Mutating a nanobody against a Pim-2-like kinase

Target, serine/threonine-protein kinase pim-2-like from Gobiidae: MIVKVSQGNCPAMISLLDCYELPEEVILVMEWPVPSMDLYDYKEFNGGVLEEAEAKVILRQMVEASSQMHNSGVFHRDLKLKNILVETDHSYPKVRVIDFGCGCLVKEGPYNYYSGTIGKAPPEWHSSKGYSAEPTTVFHLGALLYSLLHQNSFNTLSYLWRNKGFSWRLSEKCRHFLKSCLAEDPDDRPSFEQLLRHPWLL

Starting nanobody, numbered sequentially along its chain: QVQLVQSGGGLVQAGGSLRLSCAASVRSVEIVRTGWYRQAPGKQRELVADIIGPVMTIYADSGKGRFTISRDNAKNTVYLQMNRLKPEDTAVYYCHAKYRRGSVERAWGQGTQVTVSS

Computed backbone of the complex, before any changes:
Amino acid sequence: MIVKVSQGNCPAMISLLDCYELPEEVILVMEWPVPSMDLYDYKEFNGGVLEEAEAKVILRQMVEASSQMHNSGVFHRDLKLKNILVETDHSYPKVRVIDFGCGCLVKEGPYNYYSGTIGKAPPEWHSSKGYSAEPTTVFHLGALLYSLLHQNSFNTLSYLWRNKGFSWRLSEKCRHFLKSCLAEDPDDRPSFEQLLRHPWLL
Amino acid sequence: QVQLVQSGGGLVQAGGSLRLSCAASVRSVEIVRTGWYRQAPGKQRELVADIIGPVMTIYADSGKGRFTISRDNAKNTVYLQMNRLKPEDTAVYYCHAKYRRGSVERAWGQGTQVTVSS
Repeated sequence: MIVKVSQGNCPAMISLLDCYELPEEVILVMEWPVPSMDLYDYKEFNGGVLEEAEAKVILRQMVEASSQMHNSGVFHRDLKLKNILVETDHSYPKVRVIDFGCGCLVKEGPYNYYSGTIGKAPPEWHSSKGYSAEPTTVFHLGALLYSLLHQNSFNTLSYLWRNKGFSWRLSEKCRHFLKSCLAEDPDDRPSFEQLLRHPWLL
Repeated sequence: QVQLVQSGGGLVQAGGSLRLSCAASVRSVEIVRTGWYRQAPGKQRELVADIIGPVMTIYADSGKGRFTISRDNAKNTVYLQMNRLKPEDTAVYYCHAKYRRGSVERAWGQGTQVTVSS
């Protein structure tokens, strides 16, 4: 997965440096930017909630990276705070996607086995045991944004059953972005192209 | 507790420039991030610009391309250079710092009025 995306010119990807096949394991040697921290630690280091302007810089990169990964045929399936590094030596929070261990090839039609963090599985997995690549990644992007803007991490079932509310401090454009990505019906979620043109990201 | 003292601000015509300053009085704490918020009458306080660590900056859309945040570590002072000011930039501007003393805490400056006339 990571080799295929790296060859597809995806700059937000961690590059594979070397690979060792051993009798009972495979060792991958990856590019690791220094200084960096994962986005979960970055959020906590900054007091547990990011400002909308900062989250926007991160999400724009994540939507672009997701589009590029899918265009290269790679479905990550586990986009979450811990799988994203922030490089802290740039003039903006530059992100890198890591840990493709749950990933697979993009295909038409539904996937029937969920690989990833179960608490972030999209609603259609829970209801019909099927999900598709782009709508699922869009849902994970919404879950990611939710987790950046709230003290508590996103959980799909908690979000759907308790209250689909967001912090009162968020702009209407941001709320619309979140509601769109987190739509219960996958057919109501925007495409990557529509997200890149969403007023919140402009 | 960190104390933040602001200077600058005032009345300026549209298209003009102002530089806001914010000096920290305490040097013994680790400042995690520092920058500027603003609040227009009847509106919520909103981020204008932040510096995080040594080089990272975040700008809100409202001043992007017109405002520049900078820091002088020797003086423990953060600056906001505001160019091509518009009447909609009229607000009270507050500097802030987030610092670590056990937990992450935040201090605010006293606020300074910026008024941009047409």

All structures and binding changes here are computational predictions, not measurements.

1. Are the binder mutations Ser28Gly and Val55Lys together harmful or helpful to the complex? Prediction: Helpful, and this mutant becomes the running best. In CDR2, Val55 rests against the target's Asp89 and His90. Lysine keeps that packing and adds a salt bridge to Asp89 and a hydrogen bond to its backbone. Binder Val104 also comes to lie against target Gly47. Position 28, in CDR1, has no lasting contact before or after, so the charge pairing is the likelier cause, though neither mutation is tested alone.

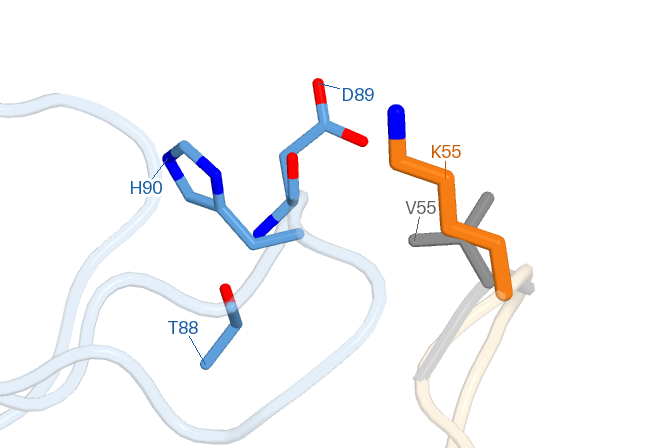
Val55Lys beside target Thr88, Asp89 and His90, with the old side chain gray, the new one orange and target residues blue. Dashes in these pictures mark polar contacts in a single prediction; some don't hold up in repeat predictions, and the text doesn't count them.

2. In which direction do Val32Ile and Glu105Gln shift affinity? Prediction: Upward, and both are carried forward. Position 32, in CDR1, meets target Phe45 with either side chain, and the larger isoleucine may cover the ring better. Position 105, in CDR3, loses a negative charge but stays off the target. Binder Lys64 ends up near target Arg60, a potentially repulsive pairing. The gain cannot be assigned to either mutation.

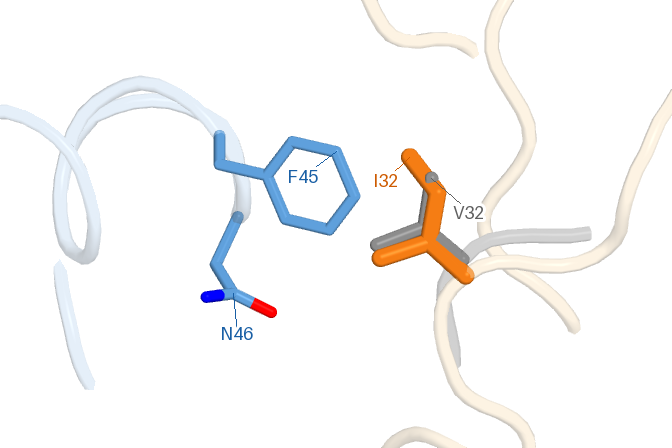
Val32Ile beside target Phe45 and Asn46.

3. Does Val29Ala strengthen, weaken or preserve binding? Prediction: It weakens binding, by this estimate, so Val29 stays. Neither side chain at this CDR1 position steadily touches the target, and the contacts do not explain the loss. Valine may help support the loop.

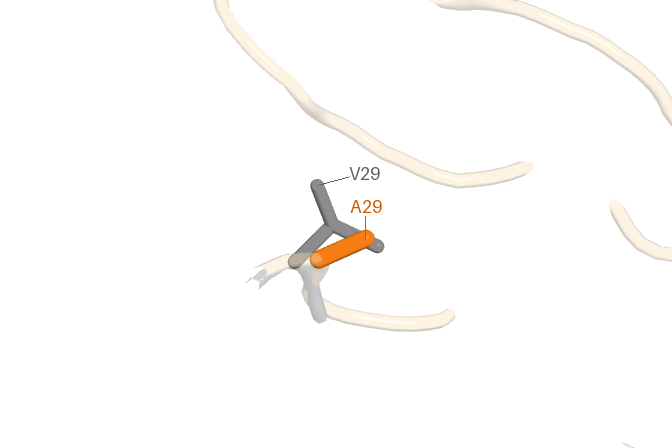
Val29Ala, with no target residue near enough to be drawn.

4. After Ile52Thr and Arg100Gln, does binding go down or up? Prediction: It goes down sharply, and the running best stands. In CDR2, Ile52 grazes target Tyr42, Asn46 and Glu54, and the smaller, polar threonine loses even that. In CDR3, Arg100 donates a hydrogen bond to the backbone of target Phe45, while the shorter glutamine makes no stable contact. Either loss could be responsible, and new packing of binder Arg33 against target Asn46 does not compensate.

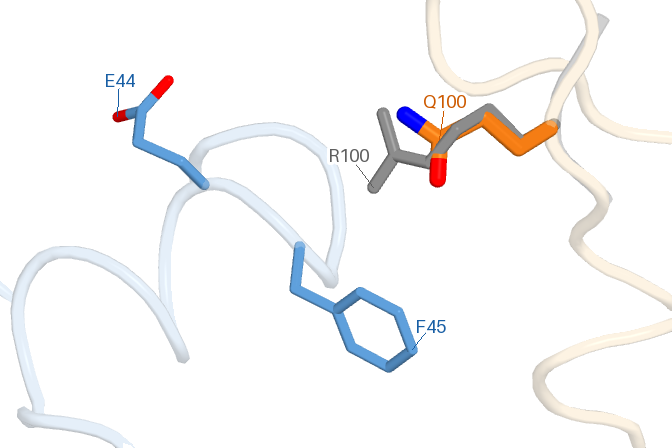
Arg100Gln beside target Glu44 and Phe45.

5. Suppose Arg33Lys were present. Would the nanobody be a poorer or a better binder? Prediction: A much poorer one, so Arg33 stays. At this CDR1 position, both residues form a hydrogen bond with target Asn46 and a salt bridge with target Glu54, so no missing contact accounts for the drop. Arginine's broad, flat guanidinium group may span those partners with better geometry than lysine's single amino group.

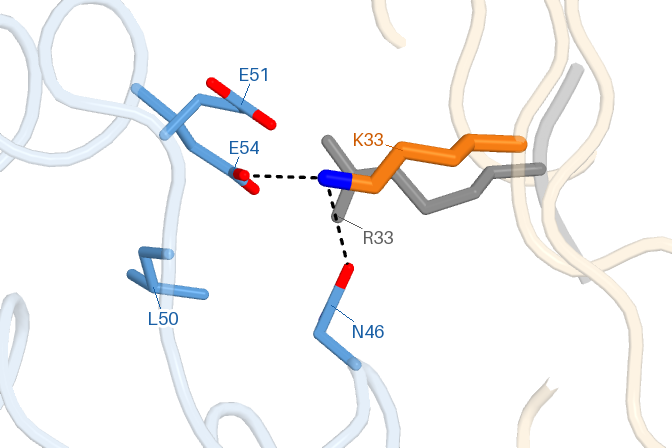
Arg33Lys among target Asn46, Leu50, Glu51 and Glu54.

6. After Arg33Pro and Arg100Ile, does the nanobody bind more or less avidly? Prediction: Far less avidly, and neither mutation is kept. The mutant cannot be placed reliably on the target, so its contacts are unknown. Chemically, proline cannot reproduce Arg33's bonds to target Asn46 and Glu54, and an isoleucine side chain cannot donate Arg100's hydrogen bond to target Phe45. Proline might also distort CDR1.

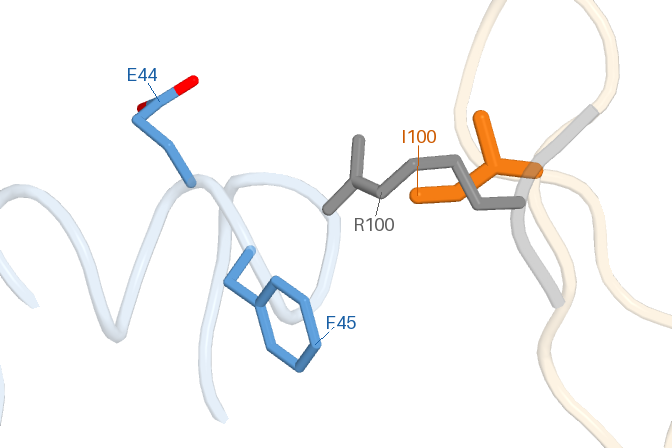
Arg100Ile laid onto the earlier design's pose, beside target Glu44 and Phe45.

7. Is Thr57Gln harmful or helpful to the complex? Prediction: Neither; it is roughly neutral, and the running best keeps Thr57. This CDR2 residue pairs with target Ser91 through a hydrogen bond between their backbones. Glutamine preserves that bond, which probably explains why the swap matters little.

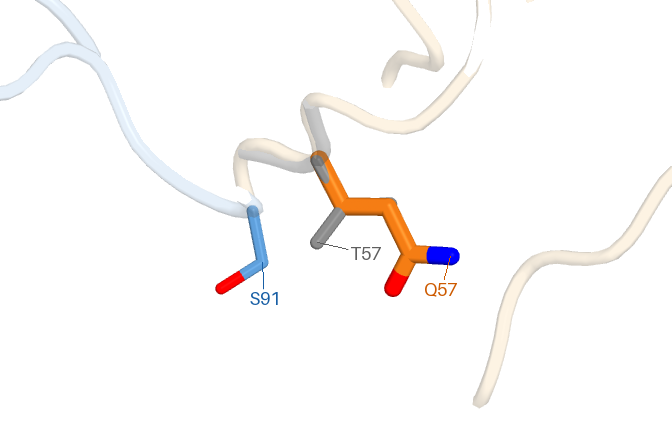
Thr57Gln beside target Ser91.

8. In which direction does Val104Pro shift affinity? Prediction: Steeply downward, so Val104 remains. Both residues sit against target Gly47, leaving the loss unexplained by contacts. Proline restricts the backbone and removes its amide hydrogen, which could disturb the shape of CDR3.

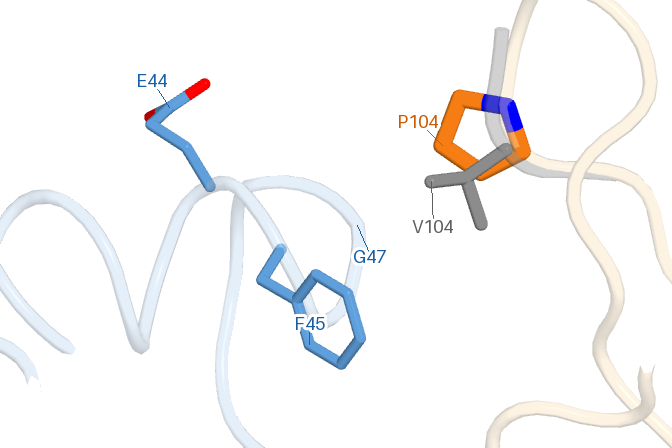
Val104Pro near target Glu44, Phe45 and Gly47.

9. Does Tyr59Phe strengthen, weaken or preserve binding? Prediction: It preserves binding, by this estimate, and the running best is unchanged. Either ring at this CDR2 position only brushes target Ala53, so the tyrosine hydroxyl appears dispensable. Binder Arg33 gains packing against target Asn46, without evident benefit.

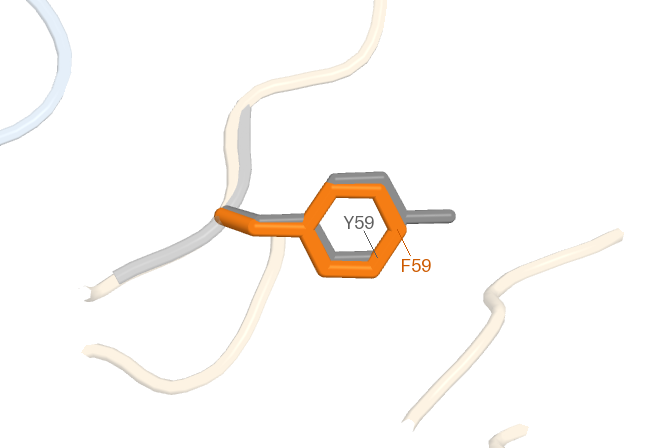
Tyr59Phe, with no target residue near enough to be drawn.

10. After Ile32Met, does binding go down or up? Prediction: It goes down, and Ile32 is retained. Methionine still touches target Phe45, and binder Arg33 gains packing against target Asn46, so the cause is not a lost contact. Isoleucine, branched close to the backbone, may offer the ring a firmer surface than flexible methionine does.

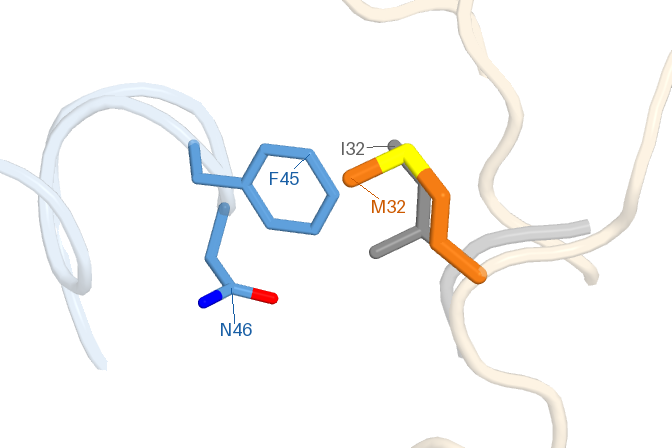
Ile32Met beside target Phe45 and Asn46.

11. Suppose Met56Gln were present. Would the nanobody be a poorer or a better binder? Prediction: A far poorer one, so Met56 stays. This CDR2 methionine nestles against Thr88, Ser91, Tyr92 and Pro93 in a target loop. Glutamine loses Thr88, keeps the others and adds a hydrogen bond to target Tyr42, while binder Arg33 settles against target Asn46. The site seems to prefer a nonpolar occupant: stripping water from an amide may cost more than the new bond repays.

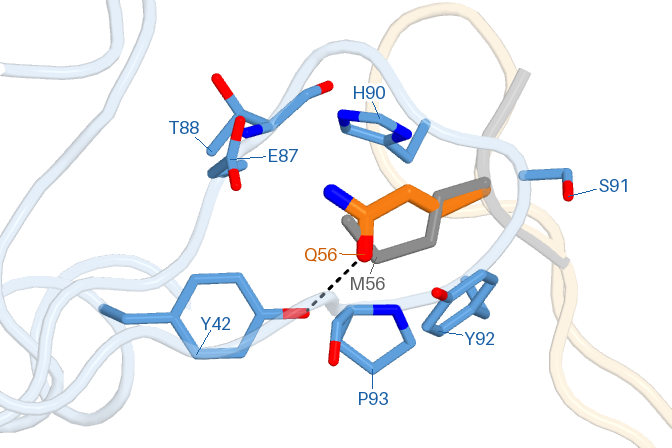
Met56Gln among target residues including Tyr42, Thr88, Ser91, Tyr92 and Pro93.

12. After Ile32Ser and Arg33Glu, does the nanobody bind more or less avidly? Prediction: Much less avidly, and both are discarded. No trustworthy bound arrangement emerges, so any explanation rests on the old contacts. Serine offers little nonpolar surface to target Phe45, and glutamate would put a negative charge near target Glu54, where arginine forms a salt bridge. Their shares of the loss cannot be separated.

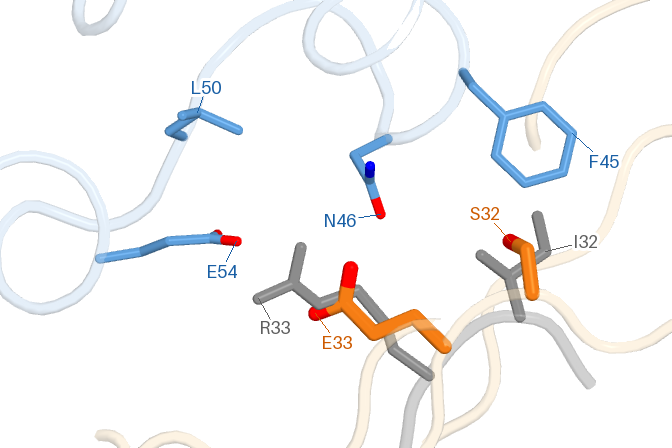
Ile32Ser and Arg33Glu with target Phe45, Asn46, Leu50 and Glu54.

13. Are Arg100Glu and Val104Tyr harmful or helpful to the complex? Prediction: Very harmful, and the running best stands. Glutamate cannot donate arginine's hydrogen bond to the backbone of target Phe45, and it finds no lasting partner. Its charge may also be unwelcome near target Glu44. Tyrosine keeps the contact with target Gly47 and reaches Phe45 too, but whether it helps or hurts on its own is unresolved.

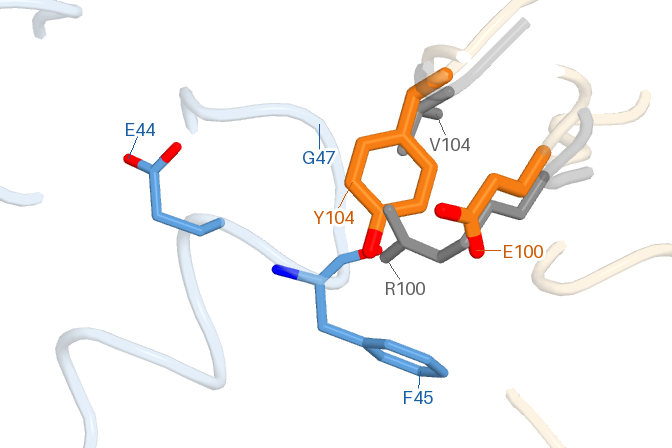
Arg100Glu and Val104Tyr near target Glu44, Phe45 and Gly47.

14. In which direction does Ile52Met shift affinity? Prediction: Upward, and this mutant becomes the running best. Where isoleucine only skims target Tyr42, Asn46 and Glu54, methionine lies against Tyr42 and Phe45 on a target helix. Binder Arg33 also gains a hydrogen bond to Tyr42. Methionine's longer, unbranched side chain probably fills space that isoleucine cannot reach, and its polarizable sulfur suits aromatic neighbors.

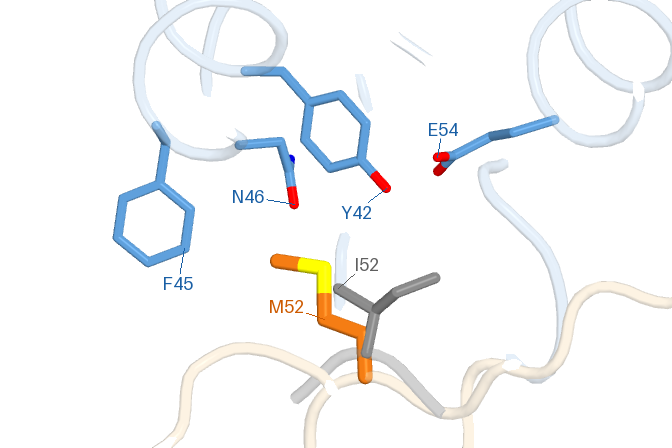
Ile52Met among target Tyr42, Phe45, Asn46 and Glu54.

15. Do Ile32Leu and Met52Ile strengthen, weaken or preserve binding? Prediction: They weaken it greatly, by this estimate, and neither is kept. Leucine still meets target Phe45, but position 52 returns to glancing contacts with target Tyr42, Asn46 and Glu54. The binder also loses the hydrogen bonds from Arg33 to target Tyr42 and from Arg100 to the Phe45 backbone. Removing Met52 likely explains part of the drop, and leucine's different branching may add to it.

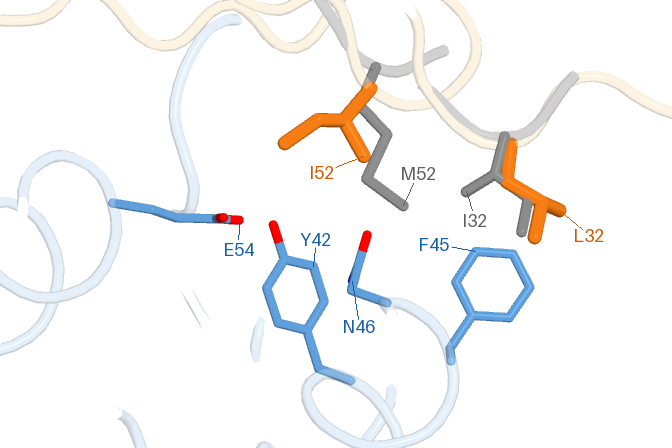
Ile32Leu and Met52Ile among target Tyr42, Phe45, Asn46 and Glu54.

The best design overall is mutant 14, which carries Ser28Gly, Val32Ile, Ile52Met, Val55Lys and Glu105Gln. Its interface is modelled with confidence, and it is predicted to bind far better than the starting nanobody.

Final sequence: QVQLVQSGGGLVQAGGSLRLSCAASVRGVEIIRTGWYRQAPGKQRELVADIMGPKMTIYADSGKGRFTISRDNAKNTVYLQMNRLKPEDTAVYYCHAKYRRGSVQRAWGQGTQVTVSS

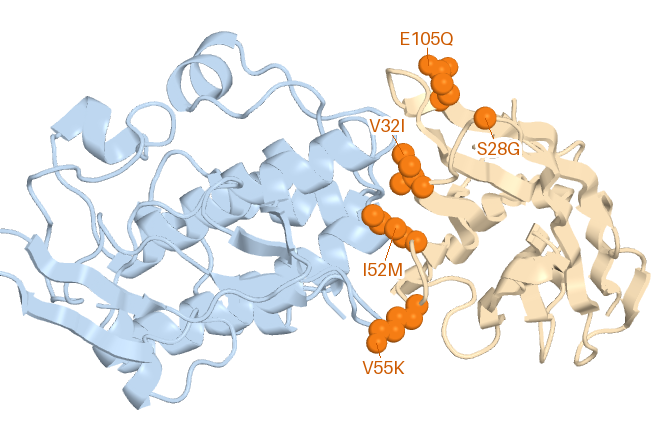
The whole final complex, with the target pale blue, the binder pale orange and the side chains that differ from the start as orange spheres.

Against this target, the predictions favor nonpolar cover for its Tyr42 and Phe45, with methionine at binder position 52 and isoleucine at 32. Beside these, they favor arginine at 33, to join target Tyr42, Asn46 and Glu54, and probably arginine at 100 for the Phe45 backbone, although that position is never mutated alone.

Along the target loop from Thr88 to Pro93, they favor methionine at binder position 56, a backbone hydrogen bond at 57 and probably a positive charge at 55, facing target Asp89. Binder position 57 tolerates glutamine, and 59 tolerates phenylalanine. Other modelled contacts remain untested, including binder Tyr37 and Leu47 with target Glu51, binder Asp61 with target Lys56, and binder Lys98 with target Asn46.

The predictions disfavor polar glutamine at 56, proline at 104, alanine at 29 and every mutant that replaces Arg33 or Arg100. Even conservative mutations that keep the same partners, such as Arg33Lys and Ile32Met, are expected to weaken binding.